Target, the ribonuclease P protein component from Eubacteriales: MKSVALRFNFEFNRVYRYGKFATGRYLSVHVLKRREGTKQSGYKVDPVLRRTGFCANKKELGAVGRNRARRLMREAYRQLEDRLPQGFDYVFTLKAKGGIPDFHELSTDMGKCLTRLDLLEGSSYDS
Starting binder, a 73-residue minibinder: MSKELEEKALKLAIKMLELDEAIEDQDERIPVGMAMLEDFDPLYAENGLDDEERMDVYDEMFERAQEELRRRQ

Backbone model:
């Protein structure tokens, strides 16, 4: 298992409040490097795990639309997962003004955001 | 860190942890938690905390709040 879901609301809030972020056309990405020895409910968080959250705004989408948005973002993340640093918390938030983009558009936007954050192996221009 | 800041931060952390039981919908819960954190911004500034110190307080208070709520369960 390479990633686990963020569980508690304060974990999402922490990443939003203190994390670095990049905003794309269709989503925003907030990331925060976990501090060594972080615990939840008395258990240490495995330092090699990535933790993820997928969010959508109720003002822009109904429940069905939000569930679809989260599923699309989760799948896009899964395709990038192995190329991302361990030990980070990642929160992806759909910007769904006017609807949900298709999977290719979302995946491309996600990759660009992560590259801007210097978290994706983005040396495609170096070689 | 002042005792007053610590006391207020712990009370807030407990309330924020209670959000998980009070509001089932994640997309509703997260903005409520963010709004609660805004009440700390003046207190953090008044006590001169930098970003690292603010994260330290956050992490410590939530750890303590989780322990407190586990004892109640």

Nothing described here was made or tested in a laboratory; the structures and the binding effects alike are computer predictions. The target protein partners with an RNA to trim precursor tRNAs. The modelled site on it combined aromatic residues (Phe8, Phe10, Phe12, Tyr16, Tyr18) with many basic ones (Arg14, Arg17, Arg35, Lys39, Lys58, Arg66, Arg70).

The binder met this surface with three helices. In helix 1, Leu17 covered target Phe10, and the Asp20 side chain hydrogen-bonded to the backbone of Asn9. In helix 2, Asp27 paired with Arg66 and Arg70, while Met34 and Leu37 lay along Arg17. In helix 3, Tyr58 and Phe62 covered Phe10, and acids faced Arg14 and Arg35. This design was the first baseline.

Trial 1 combined Leu17Glu in helix 1 with Leu37Lys in helix 2. The variant was much less likely to bind, by the model, and the baseline stood. Leu17 had covered Phe10 and Leu37 had rested on Arg17. No reliable pose emerged, so the new contacts are unknown. Lysine's positive charge near Arg17 may have contributed.

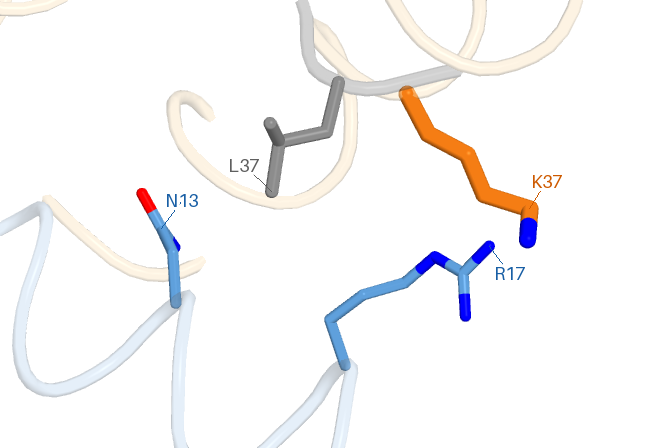
Leu37Lys near target Asn13 and Arg17, drawn on the earlier pose, with the old side chain gray, the new one orange and the target blue. Only one of the repeated predictions is pictured each time, with dashes for its possible hydrogen bonds; the description keeps to bonds found in a majority of the models.

Trial 2 combined Asp20Met in helix 1 with Arg70Leu near the end of helix 3. It was much less likely to bind, by the model, so the baseline was unchanged. Asp20 had touched Phe8 and hydrogen-bonded to the Asn9 backbone; Arg70 had rested on Ser41. The new pose was unreliable, but methionine cannot make that side-chain hydrogen bond, a plausible part of the loss.

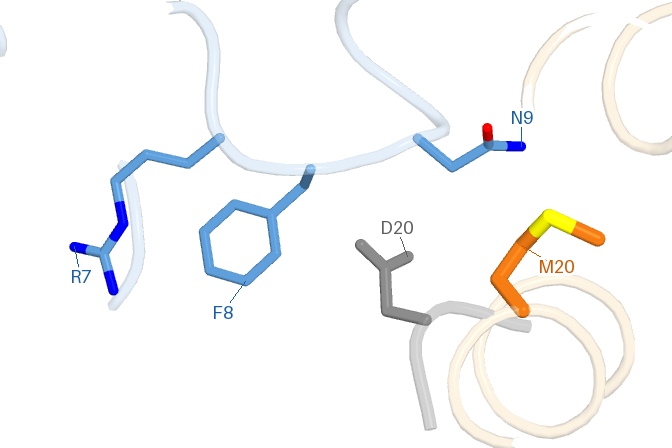
Asp20Met near target Arg7, Phe8 and Asn9, drawn on the earlier pose.

Trial 3 returned to two earlier positions with Leu17Arg + Leu37Tyr. Again the design was much less likely to bind, by the model, and was set aside. Arg17 of the binder lay against Phe8 instead of Phe10. Tyr37 kept its contact with target Arg17 and added a hydrogen bond to Tyr18, yet the backbone hydrogen bonds from Ile30 to Asn9 and Asn13 disappeared. Losing the greasy cover over Phe10 may have outweighed the gain.

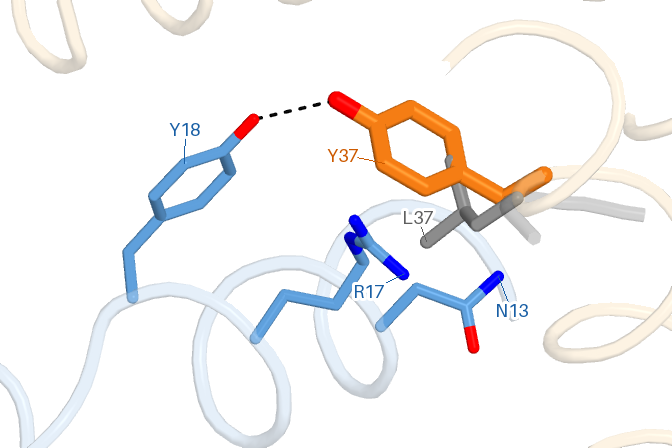
Leu37Tyr near target Asn13, Arg17 and Tyr18.

Trial 4 joined Glu21Gln, Asp27Met and Gln66Val. The result was less likely to bind, by the model, and the baseline remained. Residue 21 had no steady target contact before or after. Met27 touched Cys55, Ala56 and Thr93 but gave up the salt bridges to Arg66 and Arg70, probably a poor exchange beside so much positive charge. Val66 touched Phe8 as well as Phe10, while Asp20 lost its contacts with Phe8 and Asn9.

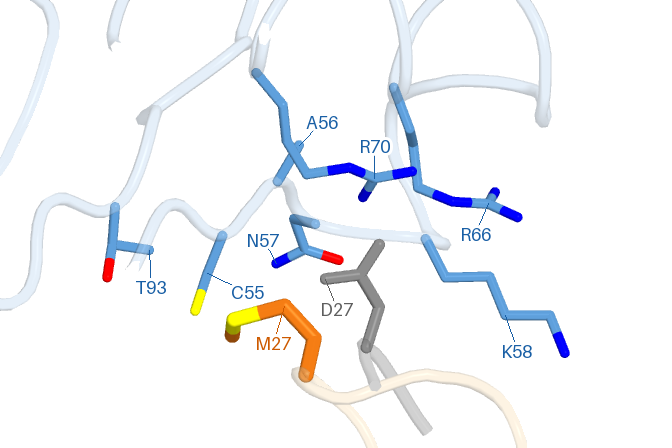
Asp27Met near target Cys55, Ala56, Asn57, Lys58, Arg66, Arg70 and Thr93.

Trial 5 tested Asp20Asn + Met34Leu + Met55Ile. It too was less likely to bind, by the model, and was not carried forward. Asn20 still touched Asn9 but lost the hydrogen bond to its backbone. Leu34 kept Asn13 and Tyr16 but not Arg17, and Ile55 kept Tyr18 but not Leu32. The shorter reach of these side chains may have cost contact; which mutation mattered most is unresolved.

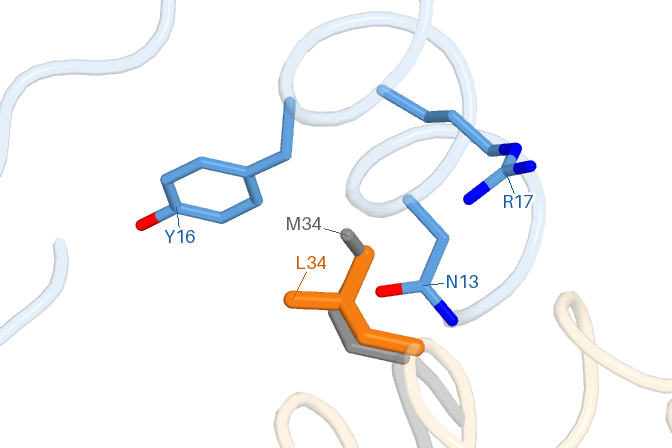
Met34Leu near target Asn13, Tyr16 and Arg17.

Trial 6 brought together Arg29Asp, Asp59Gln and Gln66Met. By the model, binding became much less likely, and the baseline held. Asp59 in helix 3 had formed salt bridges with Arg14 and Arg35, which neutral glutamine cannot do. Arg29 had lain on Asn9, and Gln66 on Phe10. With no dependable pose, the individual effects could not be separated.

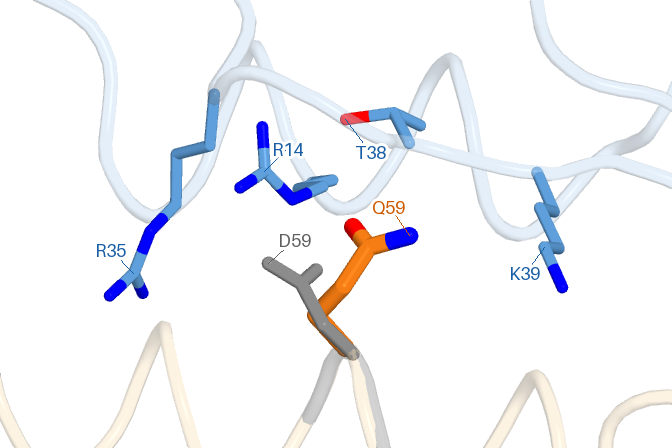
Asp59Gln near target Arg14, Arg35, Thr38 and Lys39, drawn on the earlier pose.

Trial 7 made Leu37Met + Met55Glu + Asp56Glu. This version was more likely to bind, by the model, and became the new baseline. Met37 reached Asn13 and Tyr18 as well as Arg17. Glu55 kept Tyr18 and Leu32, touched Arg35 and formed a salt bridge with Arg14; Glu56 kept the salt bridge to Arg35 and lay against it. Added negative charge facing these arginines is a likely reason, though the mutations were not tested apart.

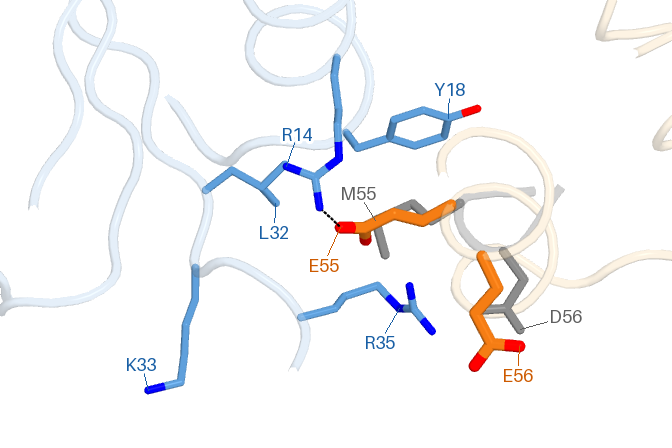
Met55Glu and Asp56Glu near target Arg14, Tyr18, Leu32, Lys33 and Arg35.

Trial 8 applied Met34Tyr, Glu56Tyr and Arg70Gln to that baseline. The design was much less likely to bind, by the model, and was dropped. Tyr34 kept Asn13 and Tyr16 but left Arg17. Tyr56 still lay on Arg35 without the salt bridge, a probable cost. Residue 70 made only slight contact either way. Elsewhere, Asp27 lost its hydrogen bond to the Ala56 backbone.

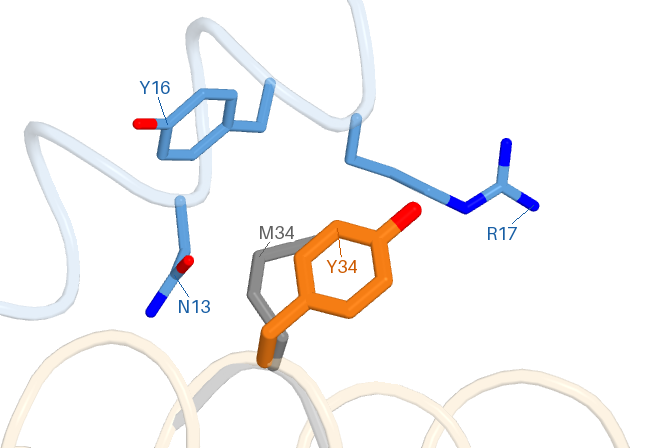
Met34Tyr near target Asn13, Tyr16 and Arg17.

Trial 9 paired Met34Leu with Gln66Val. The pair was more likely to bind, by the model, and replaced the baseline. Leu34 again touched Asn13 and Tyr16 without Arg17, and Val66 moved from Phe10 to Ser41. Met16 gained contact with Asn13, and Asp51 a salt bridge with Arg17, but other hydrogen bonds were lost. The contacts do not clearly explain the gain; both substitutions had also appeared, with other partners, in less favored designs.

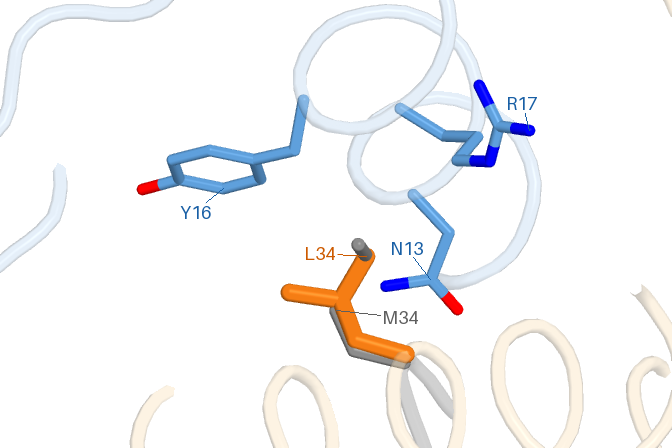
Met34Leu near target Asn13, Tyr16 and Arg17.

Trial 10 introduced Arg29Thr + Gly33Asn in helix 2. It was much less likely to bind, by the model, leaving the baseline in place. Arg29 had lain on Asn9, and Gly33 had only grazed Asn9 and Asn13. No trustworthy pose was available; asparagine's added bulk at so close a spot may have been hard to fit.

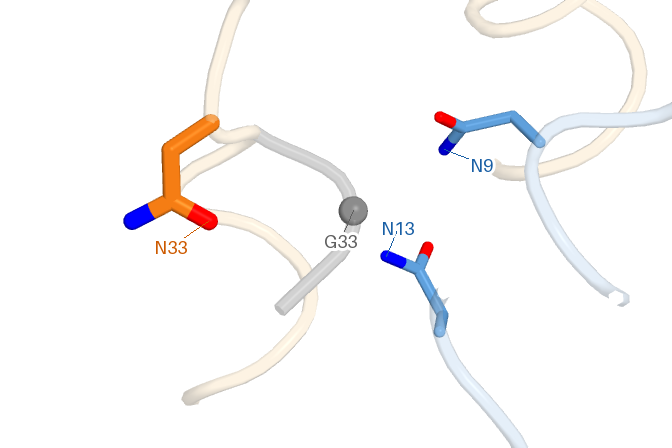
Gly33Asn near target Asn9 and Asn13, drawn on the earlier pose.

Trial 11 grouped Arg54Ser, Tyr58Phe and Glu63Asp in helix 3. The trio was much less likely to bind, by the model, and was rejected. Phe58 still covered Phe10, Arg14 and Tyr18, but without the hydroxyl it lost the hydrogen bond to the Phe10 backbone, a plausible cost. Ser54 only grazed Tyr18, where Arg54 had packed. Asp63 exchanged a salt bridge with Lys39 for a hydrogen bond to the Gly42 backbone.

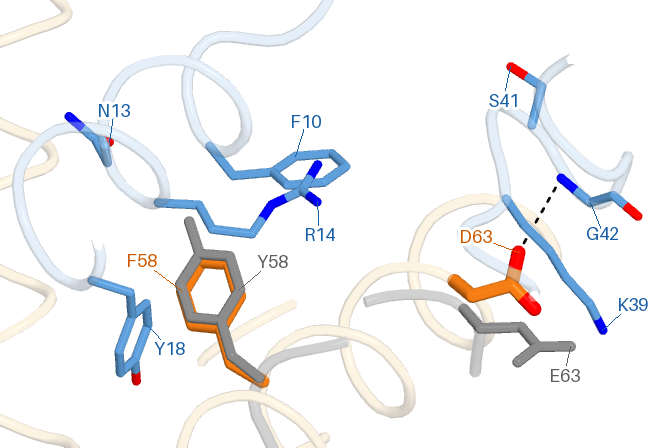
Tyr58Phe and Glu63Asp near target Phe10, Asn13, Arg14, Tyr18, Lys39, Ser41 and Gly42.

Trial 12 coupled Asp20Gln with Asp51Glu. It was much less likely to bind, by the model, and the baseline persisted. Glu51 preserved the salt bridge to Arg17. Gln20, however, left Phe8 and Asn9 for a hydrogen bond to Asn13, and nearby Asp25 lost its salt bridges to Lys58 and Arg66. The longer, neutral side chain may not have suited the place aspartate had filled.

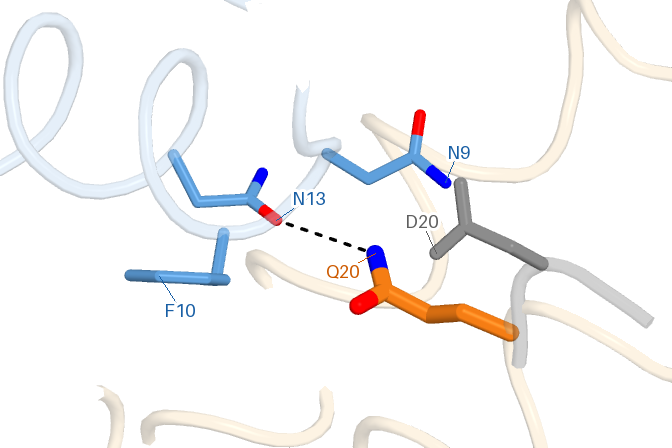
Asp20Gln near target Asn9, Phe10 and Asn13, with the old binder laid onto the new pose.

Trial 13 assembled Leu19Glu, Gln26Asn and Glu56Leu. By the model, the design was much less likely to bind, and it went no further. Gln26, at the start of helix 2, had covered Phe12 and hydrogen-bonded to the Phe54 backbone; Glu56 had paired with Arg35; Leu19 had only grazed Asn9. The pose was unreliable, but leucine at 56 could not have kept the charge pairing.

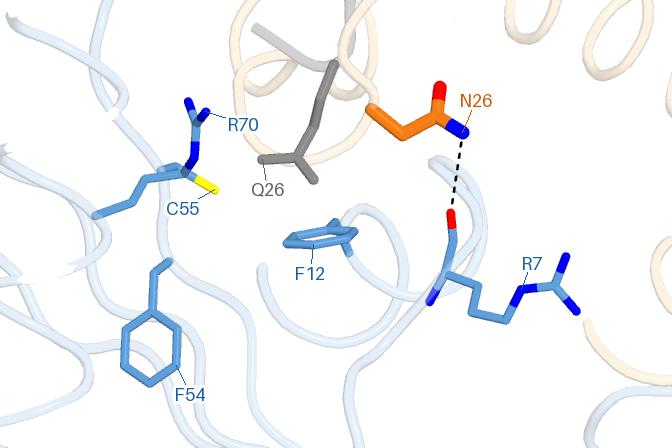
Gln26Asn near target Arg7, Phe12, Phe54, Cys55 and Arg70.

Trial 14 repeated Arg54Ser + Tyr58Phe without the change at Glu63. It was still much less likely to bind, by the model, and the baseline stayed. Thus Glu63Asp was not needed for a large predicted loss. Phe58 again kept its packing but not the hydrogen bond to Phe10, and Ser54 again barely met Tyr18. The two mutations remained unseparated.

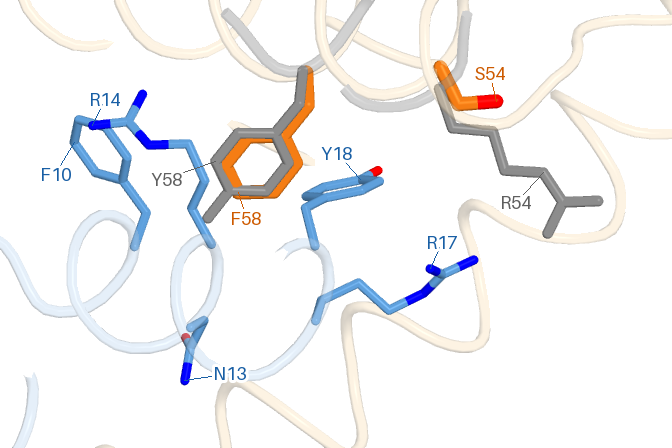
Tyr58Phe and Arg54Ser near target Phe10, Asn13, Arg14, Arg17 and Tyr18.

Trial 15 merged Asp20Gln with Arg54Pro and Phe62Leu. The combination was much less likely to bind, by the model, and was discarded. Arg54 had packed on Tyr18 and Phe62 on Phe10. No firm pose was obtained. Proline within helix 3 probably disturbed the helix itself, since proline fits poorly there.

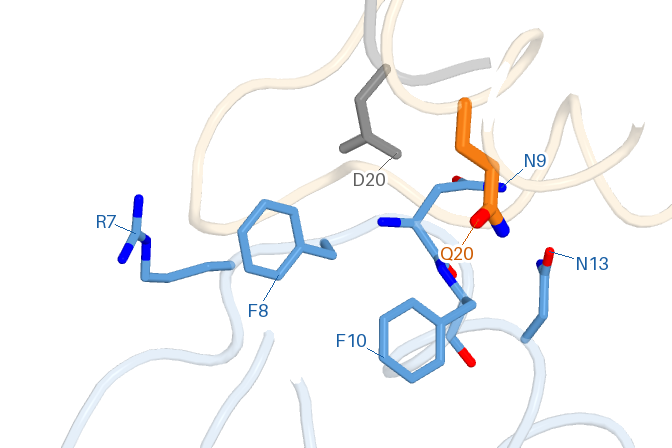
Asp20Gln near target Arg7, Phe8, Asn9, Phe10 and Asn13, drawn on the earlier pose.

Trial 16 placed Gln26Arg alongside Asp20Gln. The variant was much less likely to bind, by the model, and did not displace the baseline. Arg26 had no steady contact, losing both Phe12 and the Phe54 backbone; its positive charge probably suited this basic region poorly. Gln20 kept Asn9 and hydrogen-bonded to Asn13, but Asp25 again lost its salt bridges.

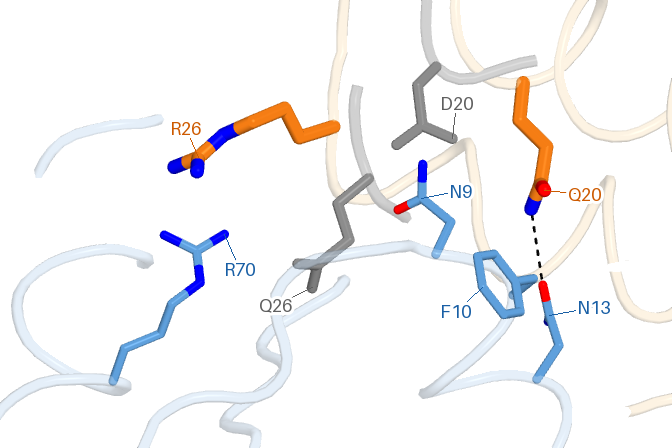
Asp20Gln and Gln26Arg near target Asn9, Phe10, Asn13 and Arg70, with the old binder laid onto the new pose.

Trial 17 added Phe62Ala to Arg54Ser + Tyr58Phe. It was much less likely to bind, by the model, and the baseline was retained. Ala62 still touched Phe10, though a smaller side chain offers less cover, and Leu17 lost its contact there. Phe58 once more lacked the hydrogen bond.

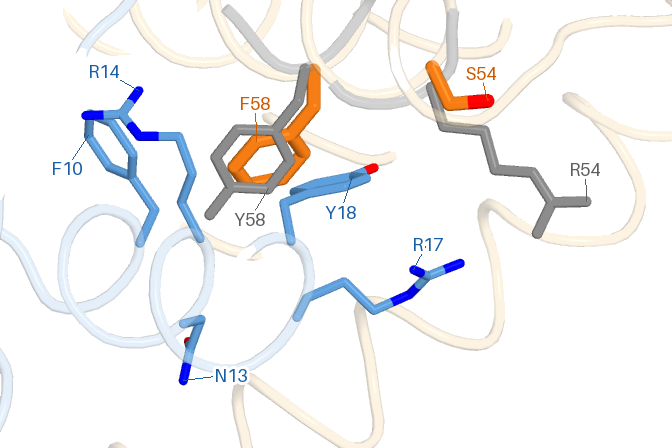
Tyr58Phe and Arg54Ser near target Phe10, Asn13, Arg14, Arg17 and Tyr18.

Trial 18 united Glu28Pro, Met37Ser and Glu56Ser. The design was much less likely to bind, by the model, and the baseline was kept. Glu28 had paired with Lys58, Met37 had covered Asn13, Arg17 and Tyr18, and Glu56 had paired with Arg35. Although the pose was unreliable, none of the replacements could supply the lost charge or greasy surface.

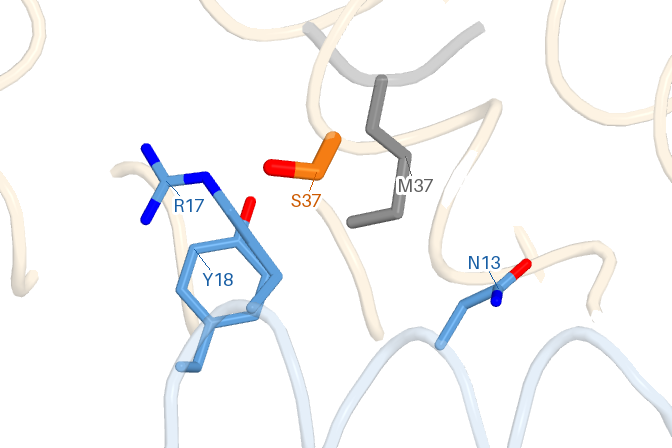
Met37Ser near target Asn13, Arg17 and Tyr18, drawn on the earlier pose.

The overall best was therefore the design from trial 9, which was more likely to bind than the start, by the model. It carried Met34Leu, Leu37Met, Met55Glu, Asp56Glu and Gln66Val.

Final binder: MSKELEEKALKLAIKMLELDEAIEDQDERIPVGLAMMEDFDPLYAENGLDDEEREEVYDEMFERAVEELRRRQ

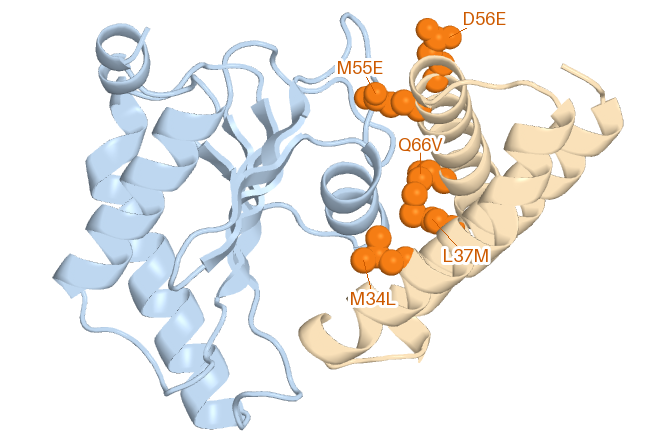
The whole final complex, with the target pale blue, the binder pale orange and the side chains that differ from the start as orange spheres.

For this target, the predictions favored acids facing the basic patches: Asp27 toward Arg66 and Arg70, Glu55 toward Arg14, and Glu56 toward Arg35. Tyrosine, leucine and serine at 56 appeared only in disfavored designs, always with other mutations. Around Phe10, the better designs kept Leu17, Tyr58 and Phe62; charged replacements at 17 and loss of the hydroxyl at 58 accompanied large predicted losses, though never alone. Asp20 looked equally worth keeping, since methionine, asparagine and glutamine all came with worse predictions, as did asparagine and arginine in place of Gln26.

Along helix 2, methionine at 37 was favored over the lysine, tyrosine and serine variants in their respective combinations. Leucine at 34 and valine at 66 succeeded together but not with every partner, so their value seemed to depend on context. The predictions advised against adding positive charge near the target's arginines, removing acids that pair with them, or placing proline within a helix.